Researcher: An isoleucine in a loop of our target, a bacterial Pleckstrin homology domain-containing protein, offers a binder both a greasy side chain and a backbone open to hydrogen bonding.

The target sequence is: MAYVKYKELTKYFNFNKEIEIKELPKYVLDYVNDNEKIYKAYKTKRDKAVFTDKRMILFDVSVLSTVKKIHIIPYKSISTAAISFKPTKSSIFISFDSGYQMRLDFINQNADSKTELRKLYSKIMDSIL

The starting nanobody is: QVQLQQSGGGLVQAGGSLRLSCAASGRTSSVYVVGWFRQAPGKEREFVGGINFVLDTITYADSVRGRFTISRDDAKATVYLQMNSLKPEDTAVYYCATLSYYVKSYSIDYFEIWGQGTQVTVSS

Co-folded model of the target and the binder:
């Protein structure tokens, strides 16, 4: 079921900054279905991430790279989750039905971005009920 | 939050033209898609056309293609519906609508924020 190892993905999950949906490149938008709502988009350490109403999509499409990875994490594969807030960093901890776990690290956090992250976390949790 | 204010409706003879306006206010940077819908007396609200600011695309329903044109004025945060070659069957209340999330589909069920409606009457 889940083919994503905790250690392998941790280094891709540094979410540096929320970005505007209008700034998303076409290759990102092409992976989102016509009836799928985009809640938030982030610049990550490696590329982009998109949170939709159904799934999280982690892009790792480096320029000039011969190997490209796009990780799709459906919300309904999530068993449990937790969120923590620190002064400049927030984290979402996820356990999957498979028993695999991951941590999403949101850096450069302030009061406003924490508020937006809290709203996103609530929407994700609504999707797994 | 986003609010939509409409203007520009009225009475016009068949074959005539009319331009509707849909002005957005509030958090206009979150307006990704604007849809135009219409509702004739005794009928369900139907899609007329829409503009997607993320993809820079414009879509029309088959019944109005070639007669209606959607345009925008980004400085005024306003979307226009230019209606040419009007027919009596175009008579309806016209609505512009948007939503606070990005979605590609123009399914009416996705639209959460609606303008107040503008009556368009096309006489024979």
């Amino acid at each position: 079921m889940a083919y994503v190892k905790y250690k392998e993905l941790t280094k891709y999950f540094n979410f540096n900054k929320e970005i505007e949906i209008k700034e998303l490149p076409k290759y990102v938008l092409d992976y989102v279905n016509d009836n799928e709502k985009i809640y938030k988009a982030y610049k990550t350490k490696r590329d982009k991430a998109v949170f939709t109403d159904k799934r999280m999509i982690l892009f790792d499409v480096s320029v000039l790279s011969t190997v490209k990875k796009i990780h799709i994490i459906p919300y309904k594969s999530i068993s449990t989750a937790a969120i923590s807030f620190k002064p400049t960093k927030s984290s979402i901890f996820i356990s999957f039905d498979s028993g695999y776990q991951m941590r999403l690290d949101f850096i450069n956090q302030n009061a406003d971005s924490k508020t937006e992250l809290r709203k996103l976390y609530s929407k994700i949790m609504d999707s797994i009920l | 939050q986003v609010q939509l204010q409409q203007s520009g409706g009225g009475l016009v003879q068949a074959g005539g033209s009319l331009r509707l306006s849909c002005a957005a206010s509030g958090r206009t940077s979150s307006v990704y898609v604007v849809g135009w819908f219409r509702q004739a007396p005794g009928k369900e609200r139907e899609f007329v056309g829409g503009i997607n600011f993320v993809l820079d695309t414009i879509t029309y329903a088959d019944s109005v293609r070639g007669r209606f044109t959607i345009s925008r004025d980004d400085a005024k945060a306003t979307v226009y519906l230019q209606m040419n070659s009007l027919k009596p069957e175009d008579t309806a209340v016209y609505y512009c609508a948007t939503l606070s999330y990005y979605v590609k589909s123009y399914s009416i069920d996705y639209f959460e924020i609606w303008g107040q409606g503008t009556q368009v009457t096309v006489s024979s």

How do they meet?

Modeller: All structures and outcomes here are computed, not measured. With each chain numbered sequentially, that isoleucine is the target's Ile38. The binder's Tyr102, in the CDR3 loop, pairs backbones with it and rests against it and Ile21. Neighbouring CDR3 residues follow the target from Asp34 to Tyr39, while CDR1 and CDR2 meet the helical residues Ile21, Lys22 and Leu29.

Researcher: What is the expected outcome of tyrosine in place of Ser29 in the binder's CDR1?

Modeller: Probably improved binding, so this becomes the baseline, the design that the next step builds on. Serine only grazes the target's Lys22. Tyrosine lies against Glu20 and makes a backbone hydrogen bond to Lys22, suggesting that the larger residue reaches surface that serine leaves unused.

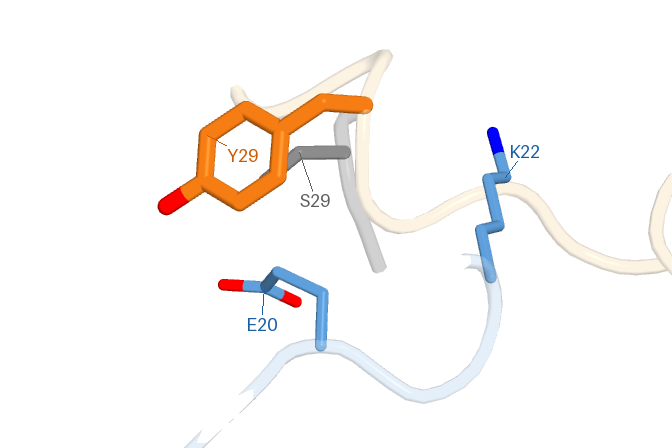
Tyrosine in place of Ser29 near the target's Glu20 and Lys22, with the old side chain gray, the new one orange and target residues blue. These views use one predicted model apiece and draw its polar contacts as dashes; the discussion ignores those that don't recur across predictions.

Researcher: Is the binder improved by glutamine in place of Tyr110 in CDR3?

Modeller: It appears not; predicted binding is about the same, and the baseline stays. Tyrosine covers the target's Asn35 and Lys37 and hydrogen bonds to the Asn35 backbone, whereas glutamine hardly reaches either. The binder's Lys104 also trades its salt bridge with the target's Asp34 for hydrogen bonds to the Leu29 and Val32 backbone. The ring seems dispensable here.

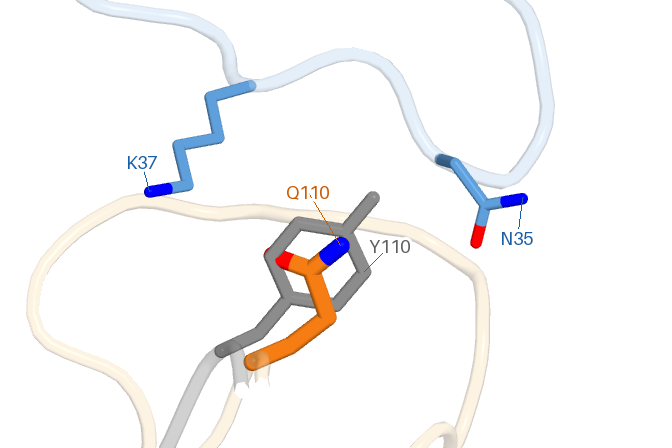
Glutamine in place of Tyr110, with the target's Asn35 and Lys37.

Researcher: Does methionine in place of Leu55 in CDR2 cost us anything?

Modeller: No cost; modelled binding holds, though without a gain we keep leucine. Leucine brushes the target's Lys26 and Leu29, methionine only Leu29, and the binder's Lys104 makes the same trade. Exchanging hydrophobic side chains at the rim probably changes little.

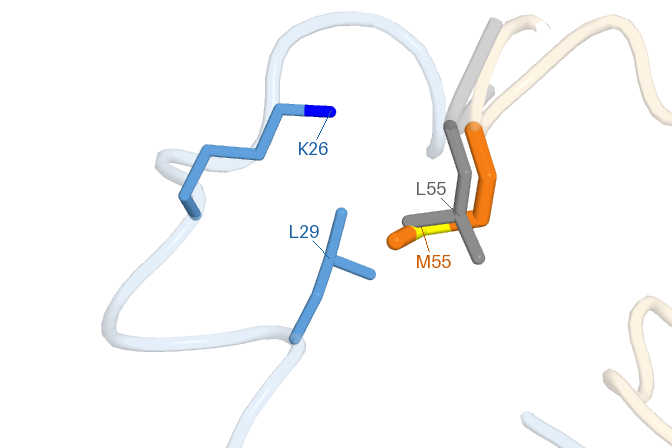
Methionine in place of Leu55, with the target's Lys26 and Leu29.

Researcher: Say whether lysine in place of Tyr102, with glutamine in place of Lys104, raises binding.

Modeller: It doesn't; predicted binding falls sharply, and the pair is dropped. In the baseline, these CDR3 residues hold the target's Ile21 and Ile38 through the ring and Asp34 through the lysine. The variant cannot be placed reliably. A charge among isoleucines or the loss of the salt bridge could be responsible, but this step cannot separate them.

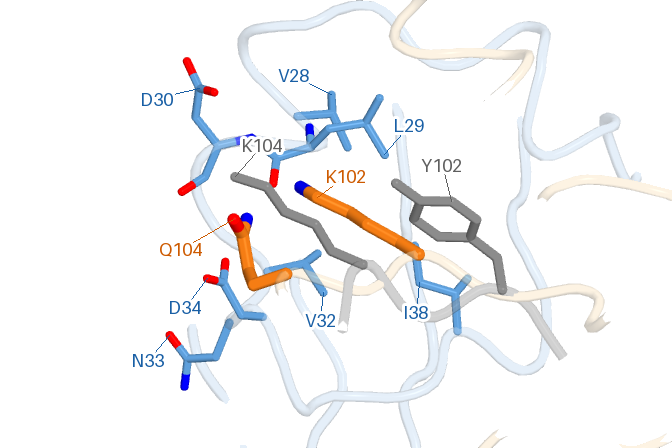
Lysine in place of Tyr102 and glutamine in place of Lys104, laid onto the earlier pose, with the target's Val28, Leu29, Asp30, Val32, Asn33, Asp34 and Ile38.

Researcher: Is glutamine in place of Thr28 in CDR1 tolerated without loss of affinity?

Modeller: No, predicted affinity drops, so threonine stays. It skims the target's Lys22, and glutamine makes no lasting contact. So small a difference doesn't explain the loss.

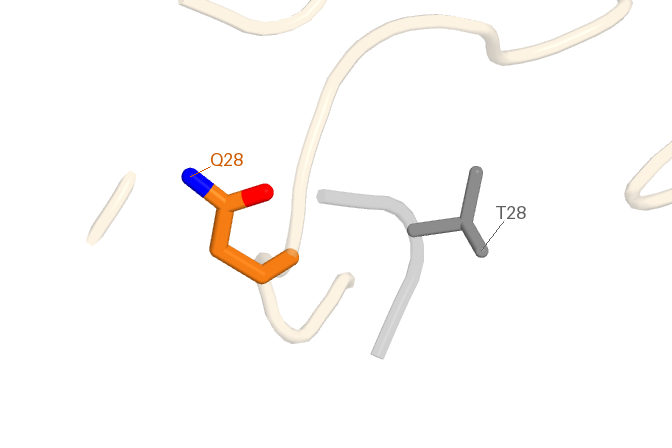
Glutamine in place of Thr28, with the old binder laid onto the new pose and no target residue close enough to draw.

Researcher: What should we expect from arginine in place of Tyr101 in CDR3?

Modeller: Greatly diminished binding is predicted, and we keep tyrosine. Its ring lies against the target's Lys37, Tyr39 and Lys123, with a hydrogen bond to Lys123. Arginine leaves no trustworthy pose, plausibly because it brings positive charge between lysines whose hydrocarbon stems suit an aromatic ring.

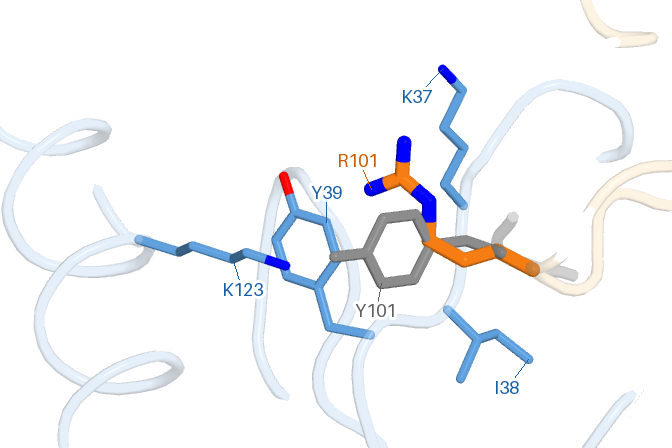
Arginine in place of Tyr101, with the target's Lys37, Ile38, Tyr39 and Lys123.

Researcher: Is the binder improved by glutamate in place of Tyr102?

Modeller: It appears not; computed binding is far worse, and the baseline stands. Tyrosine sits on the target's Ile21 and Ile38, but with glutamate the binding geometry is uncertain. Burying a carboxylate there would likely strip away its water without supplying a polar partner.

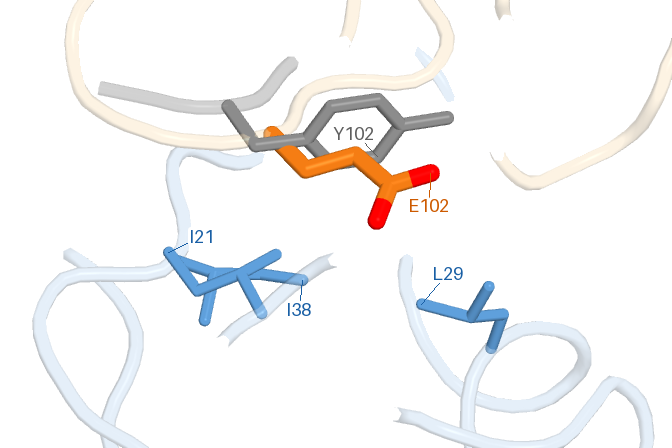
Glutamate in place of Tyr102, with the target's Ile21, Leu29 and Ile38.

Researcher: Does phenylalanine in place of Tyr102 cost us anything?

Modeller: No, it gains predicted binding and becomes the baseline. It keeps the packing against the target's Ile21 and Ile38 and the backbone bond to Ile38. I infer that this nonpolar patch prefers a ring without a hydroxyl. The binder's Lys104 again trades its salt bridge for backbone bonds, but that also happens in steps with no gain.

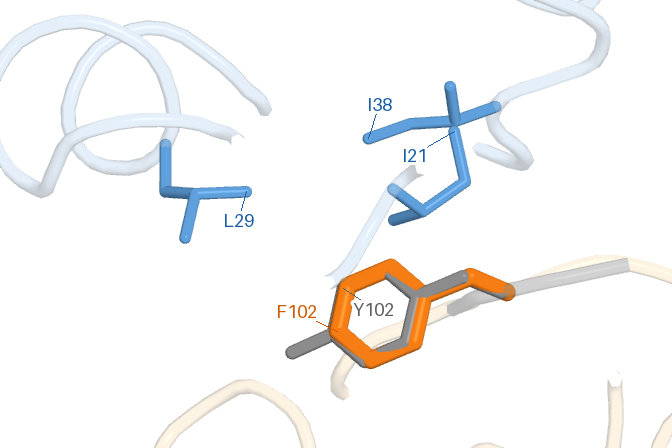
Phenylalanine in place of Tyr102, with the target's Ile21, Leu29 and Ile38.

Researcher: Say whether proline in place of Leu99, with phenylalanine in place of Tyr110, raises binding.

Modeller: It does in the prediction, and both CDR3 substitutions join the baseline. Neither residue at 99 contacts the target steadily. Phenylalanine still covers the target's Asn35 and Lys37, without tyrosine's hydrogen bond. The binder's Ser105 settles against Asn35, while its Val103 leaves Glu36 and Lys37. Proline might stiffen the loop, but neither substitution can take the credit alone.

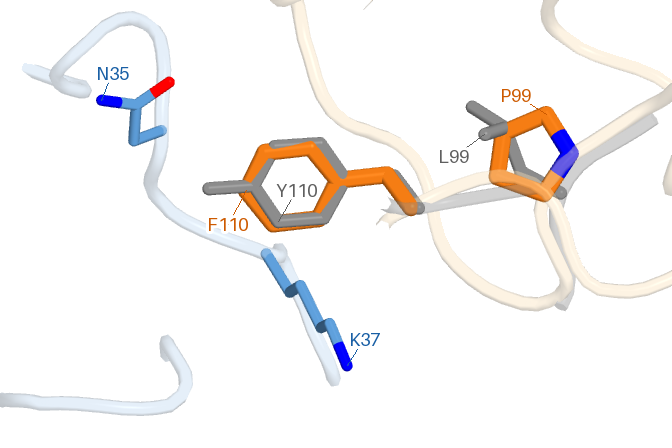
Phenylalanine in place of Tyr110 and proline in place of Leu99, with the target's Asn35 and Lys37.

Researcher: Are leucine in place of Val54 in CDR2 and asparagine in place of Phe110 tolerated together?

Modeller: No, modelled affinity falls, so neither is kept. Valine touches the target's Ile21, Lys22 and Leu29; leucine loses Leu29. Asparagine only grazes Asn35 and Lys37, which the ring covers. New contacts elsewhere in CDR3 apparently don't compensate, and either substitution could be to blame.

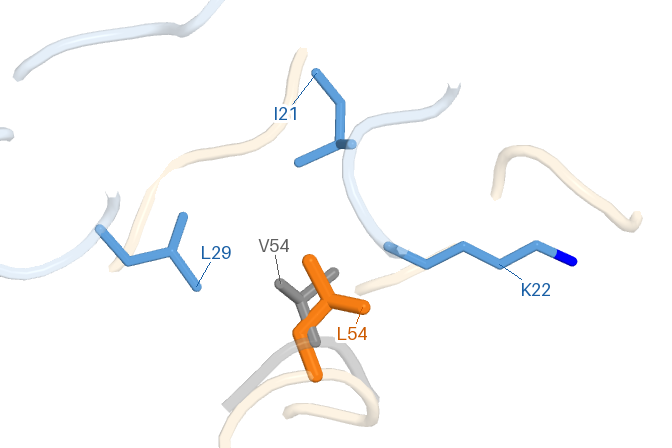
Leucine in place of Val54, with the target's Ile21, Lys22 and Leu29.

Researcher: What is the expected outcome of methionine in place of Val54, with valine in place of Tyr101?

Modeller: Much weaker binding is expected, and the baseline stays. Methionine retains Val54's partners, but Val101 keeps only the target's Lys37, losing Tyr39 and Lys123. The binder's Asp56 gains a salt bridge to the target's Lys26, and Phe102 reaches Leu29, without rescuing the design. The missing tyrosine is the likelier cause, though it isn't isolated.

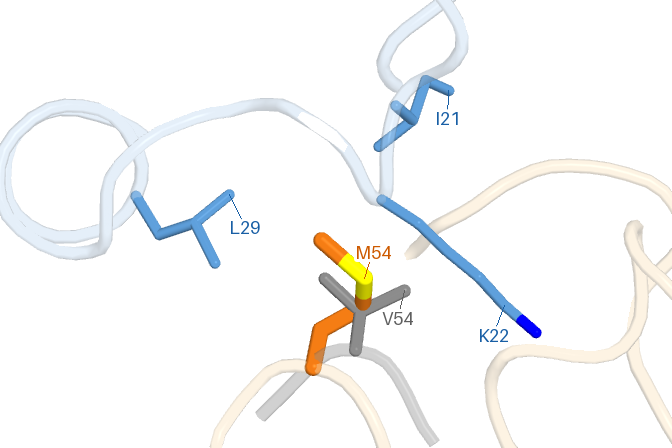
Methionine in place of Val54, with the target's Ile21, Lys22 and Leu29.

Researcher: Is the binder improved by leucine in place of Phe102?

Modeller: It appears not; predicted binding worsens, so phenylalanine remains. Leucine preserves the contacts with the target's Ile21 and Ile38, backbone bond included, but the binder's Val54 slips off Ile21 and Leu29. The broader ring may fill the patch better and help seat CDR2.

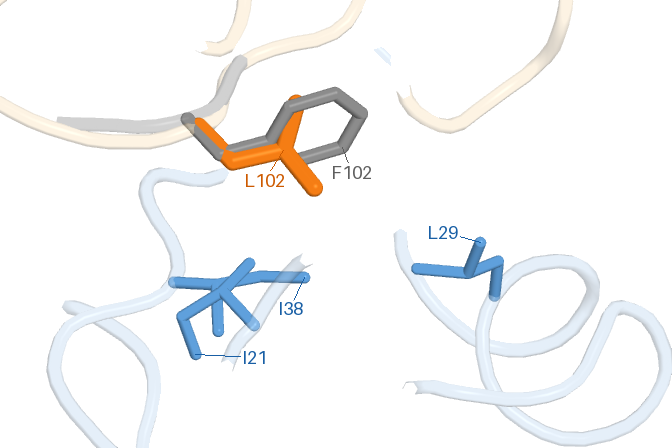
Leucine in place of Phe102, with the target's Ile21, Leu29 and Ile38.

Researcher: Does serine in place of Val54 cost us anything?

Modeller: Yes, a great deal of predicted binding, and we keep valine. It nestles against the target's Ile21, Lys22 and Leu29, which serine scarcely reaches. A small polar side chain probably cannot cover this largely hydrocarbon surface.

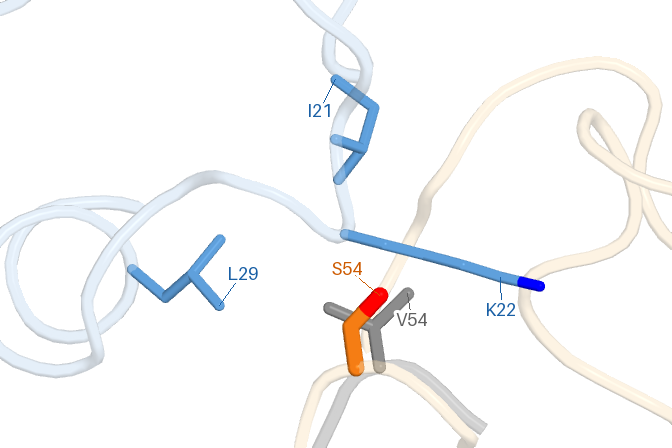
Serine in place of Val54, with the target's Ile21, Lys22 and Leu29.

Researcher: Say whether threonine in place of Val103, with asparagine in place of Ser105, raises binding.

Modeller: It doesn't; this CDR3 pair lowers computed binding steeply and is set aside. Threonine exchanges valine's contact with the target's Asn35 for a hydrogen bond to the Glu36 backbone. Asparagine leans on Asp34 but loses serine's backbone bond there and its hold on Asn35. The binder's Lys104 also loses its backbone bond to Asp34. The pairing of the loops seems disrupted, through either substitution or both.

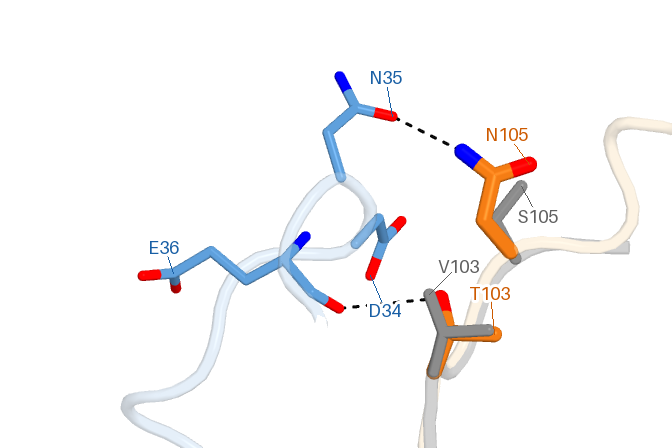
Asparagine in place of Ser105 and threonine in place of Val103, with the target's Asp34, Asn35 and Glu36.

Researcher: Is proline in place of Phe110 tolerated without loss of affinity?

Modeller: No, predicted affinity declines, and phenylalanine stays. Proline keeps the target's Lys37 but loses Asn35. The binder's Val103 shifts from Asn35 to Lys37 and its Val54 leaves Leu29, although Ser105 gains contact with Asp34. Since glutamine at 110 is tolerated on an earlier baseline, proline's backbone constraint may matter more than the missing ring.

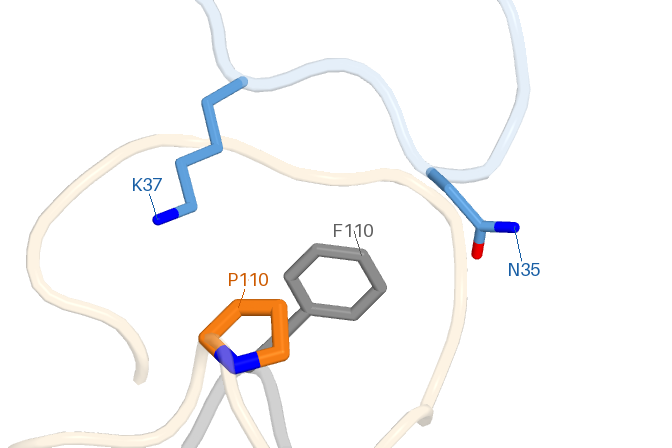
Proline in place of Phe110, with the target's Asn35 and Lys37.

Researcher: What should we expect from valine in place of Phe102?

Modeller: A large predicted loss of binding, so the baseline stands. Valine still touches the target's Ile21 and Ile38 and keeps the backbone bond, but the binder's Tyr32 loses Ile21 and its Val103 moves from Asn35 to Lys37. Valine fares worse than leucine, suggesting that this patch needs bulk as well as hydrophobicity.

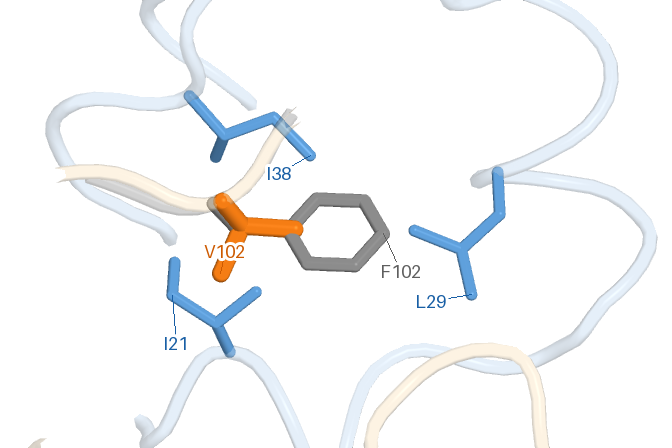
Valine in place of Phe102, with the target's Ile21, Leu29 and Ile38.

Researcher: Which design comes out best?

Modeller: The one with tyrosine in place of Ser29, proline in place of Leu99, and phenylalanine in place of both Tyr102 and Tyr110. It is predicted to bind far better than the start, with a confidently modelled interface.

Its sequence is: QVQLQQSGGGLVQAGGSLRLSCAASGRTYSVYVVGWFRQAPGKEREFVGGINFVLDTITYADSVRGRFTISRDDAKATVYLQMNSLKPEDTAVYYCATPSYFVKSYSIDFFEIWGQGTQVTVSS

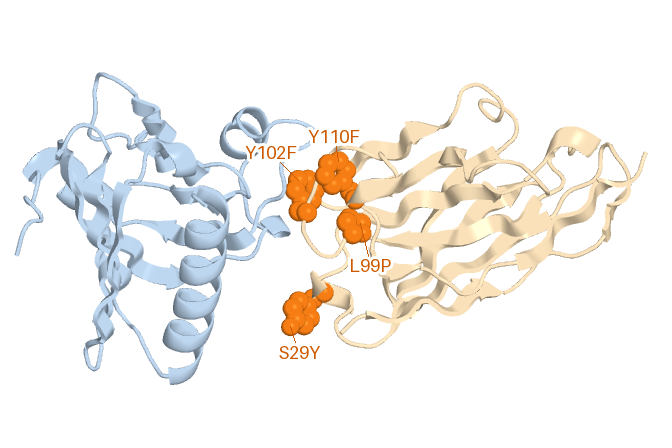
The whole final complex, with the target pale blue, the binder pale orange and the side chains that differ from the start as orange spheres.

Researcher: What does this target want from a binder?

Modeller: The predictions favor nonpolar cover for the target's Ile21, Leu29 and Ile38: phenylalanine at binder position 102 and a compact valine at 54, with Tyr32 alongside. They favor tyrosine at 101 against the target's Lys37, Tyr39 and Lys123. They also favor keeping the binder's Val103, Lys104 and Ser105 along the loop at Asp34 and Asn35, with the backbone pairing intact.

At the binder's edges, tyrosine at 29 and threonine at 28 are preferred, and Pro99 and Phe110 are supported as a pair. The things to avoid are arginine at 101, charged or smaller side chains at 102, serine at 54 and proline at 110.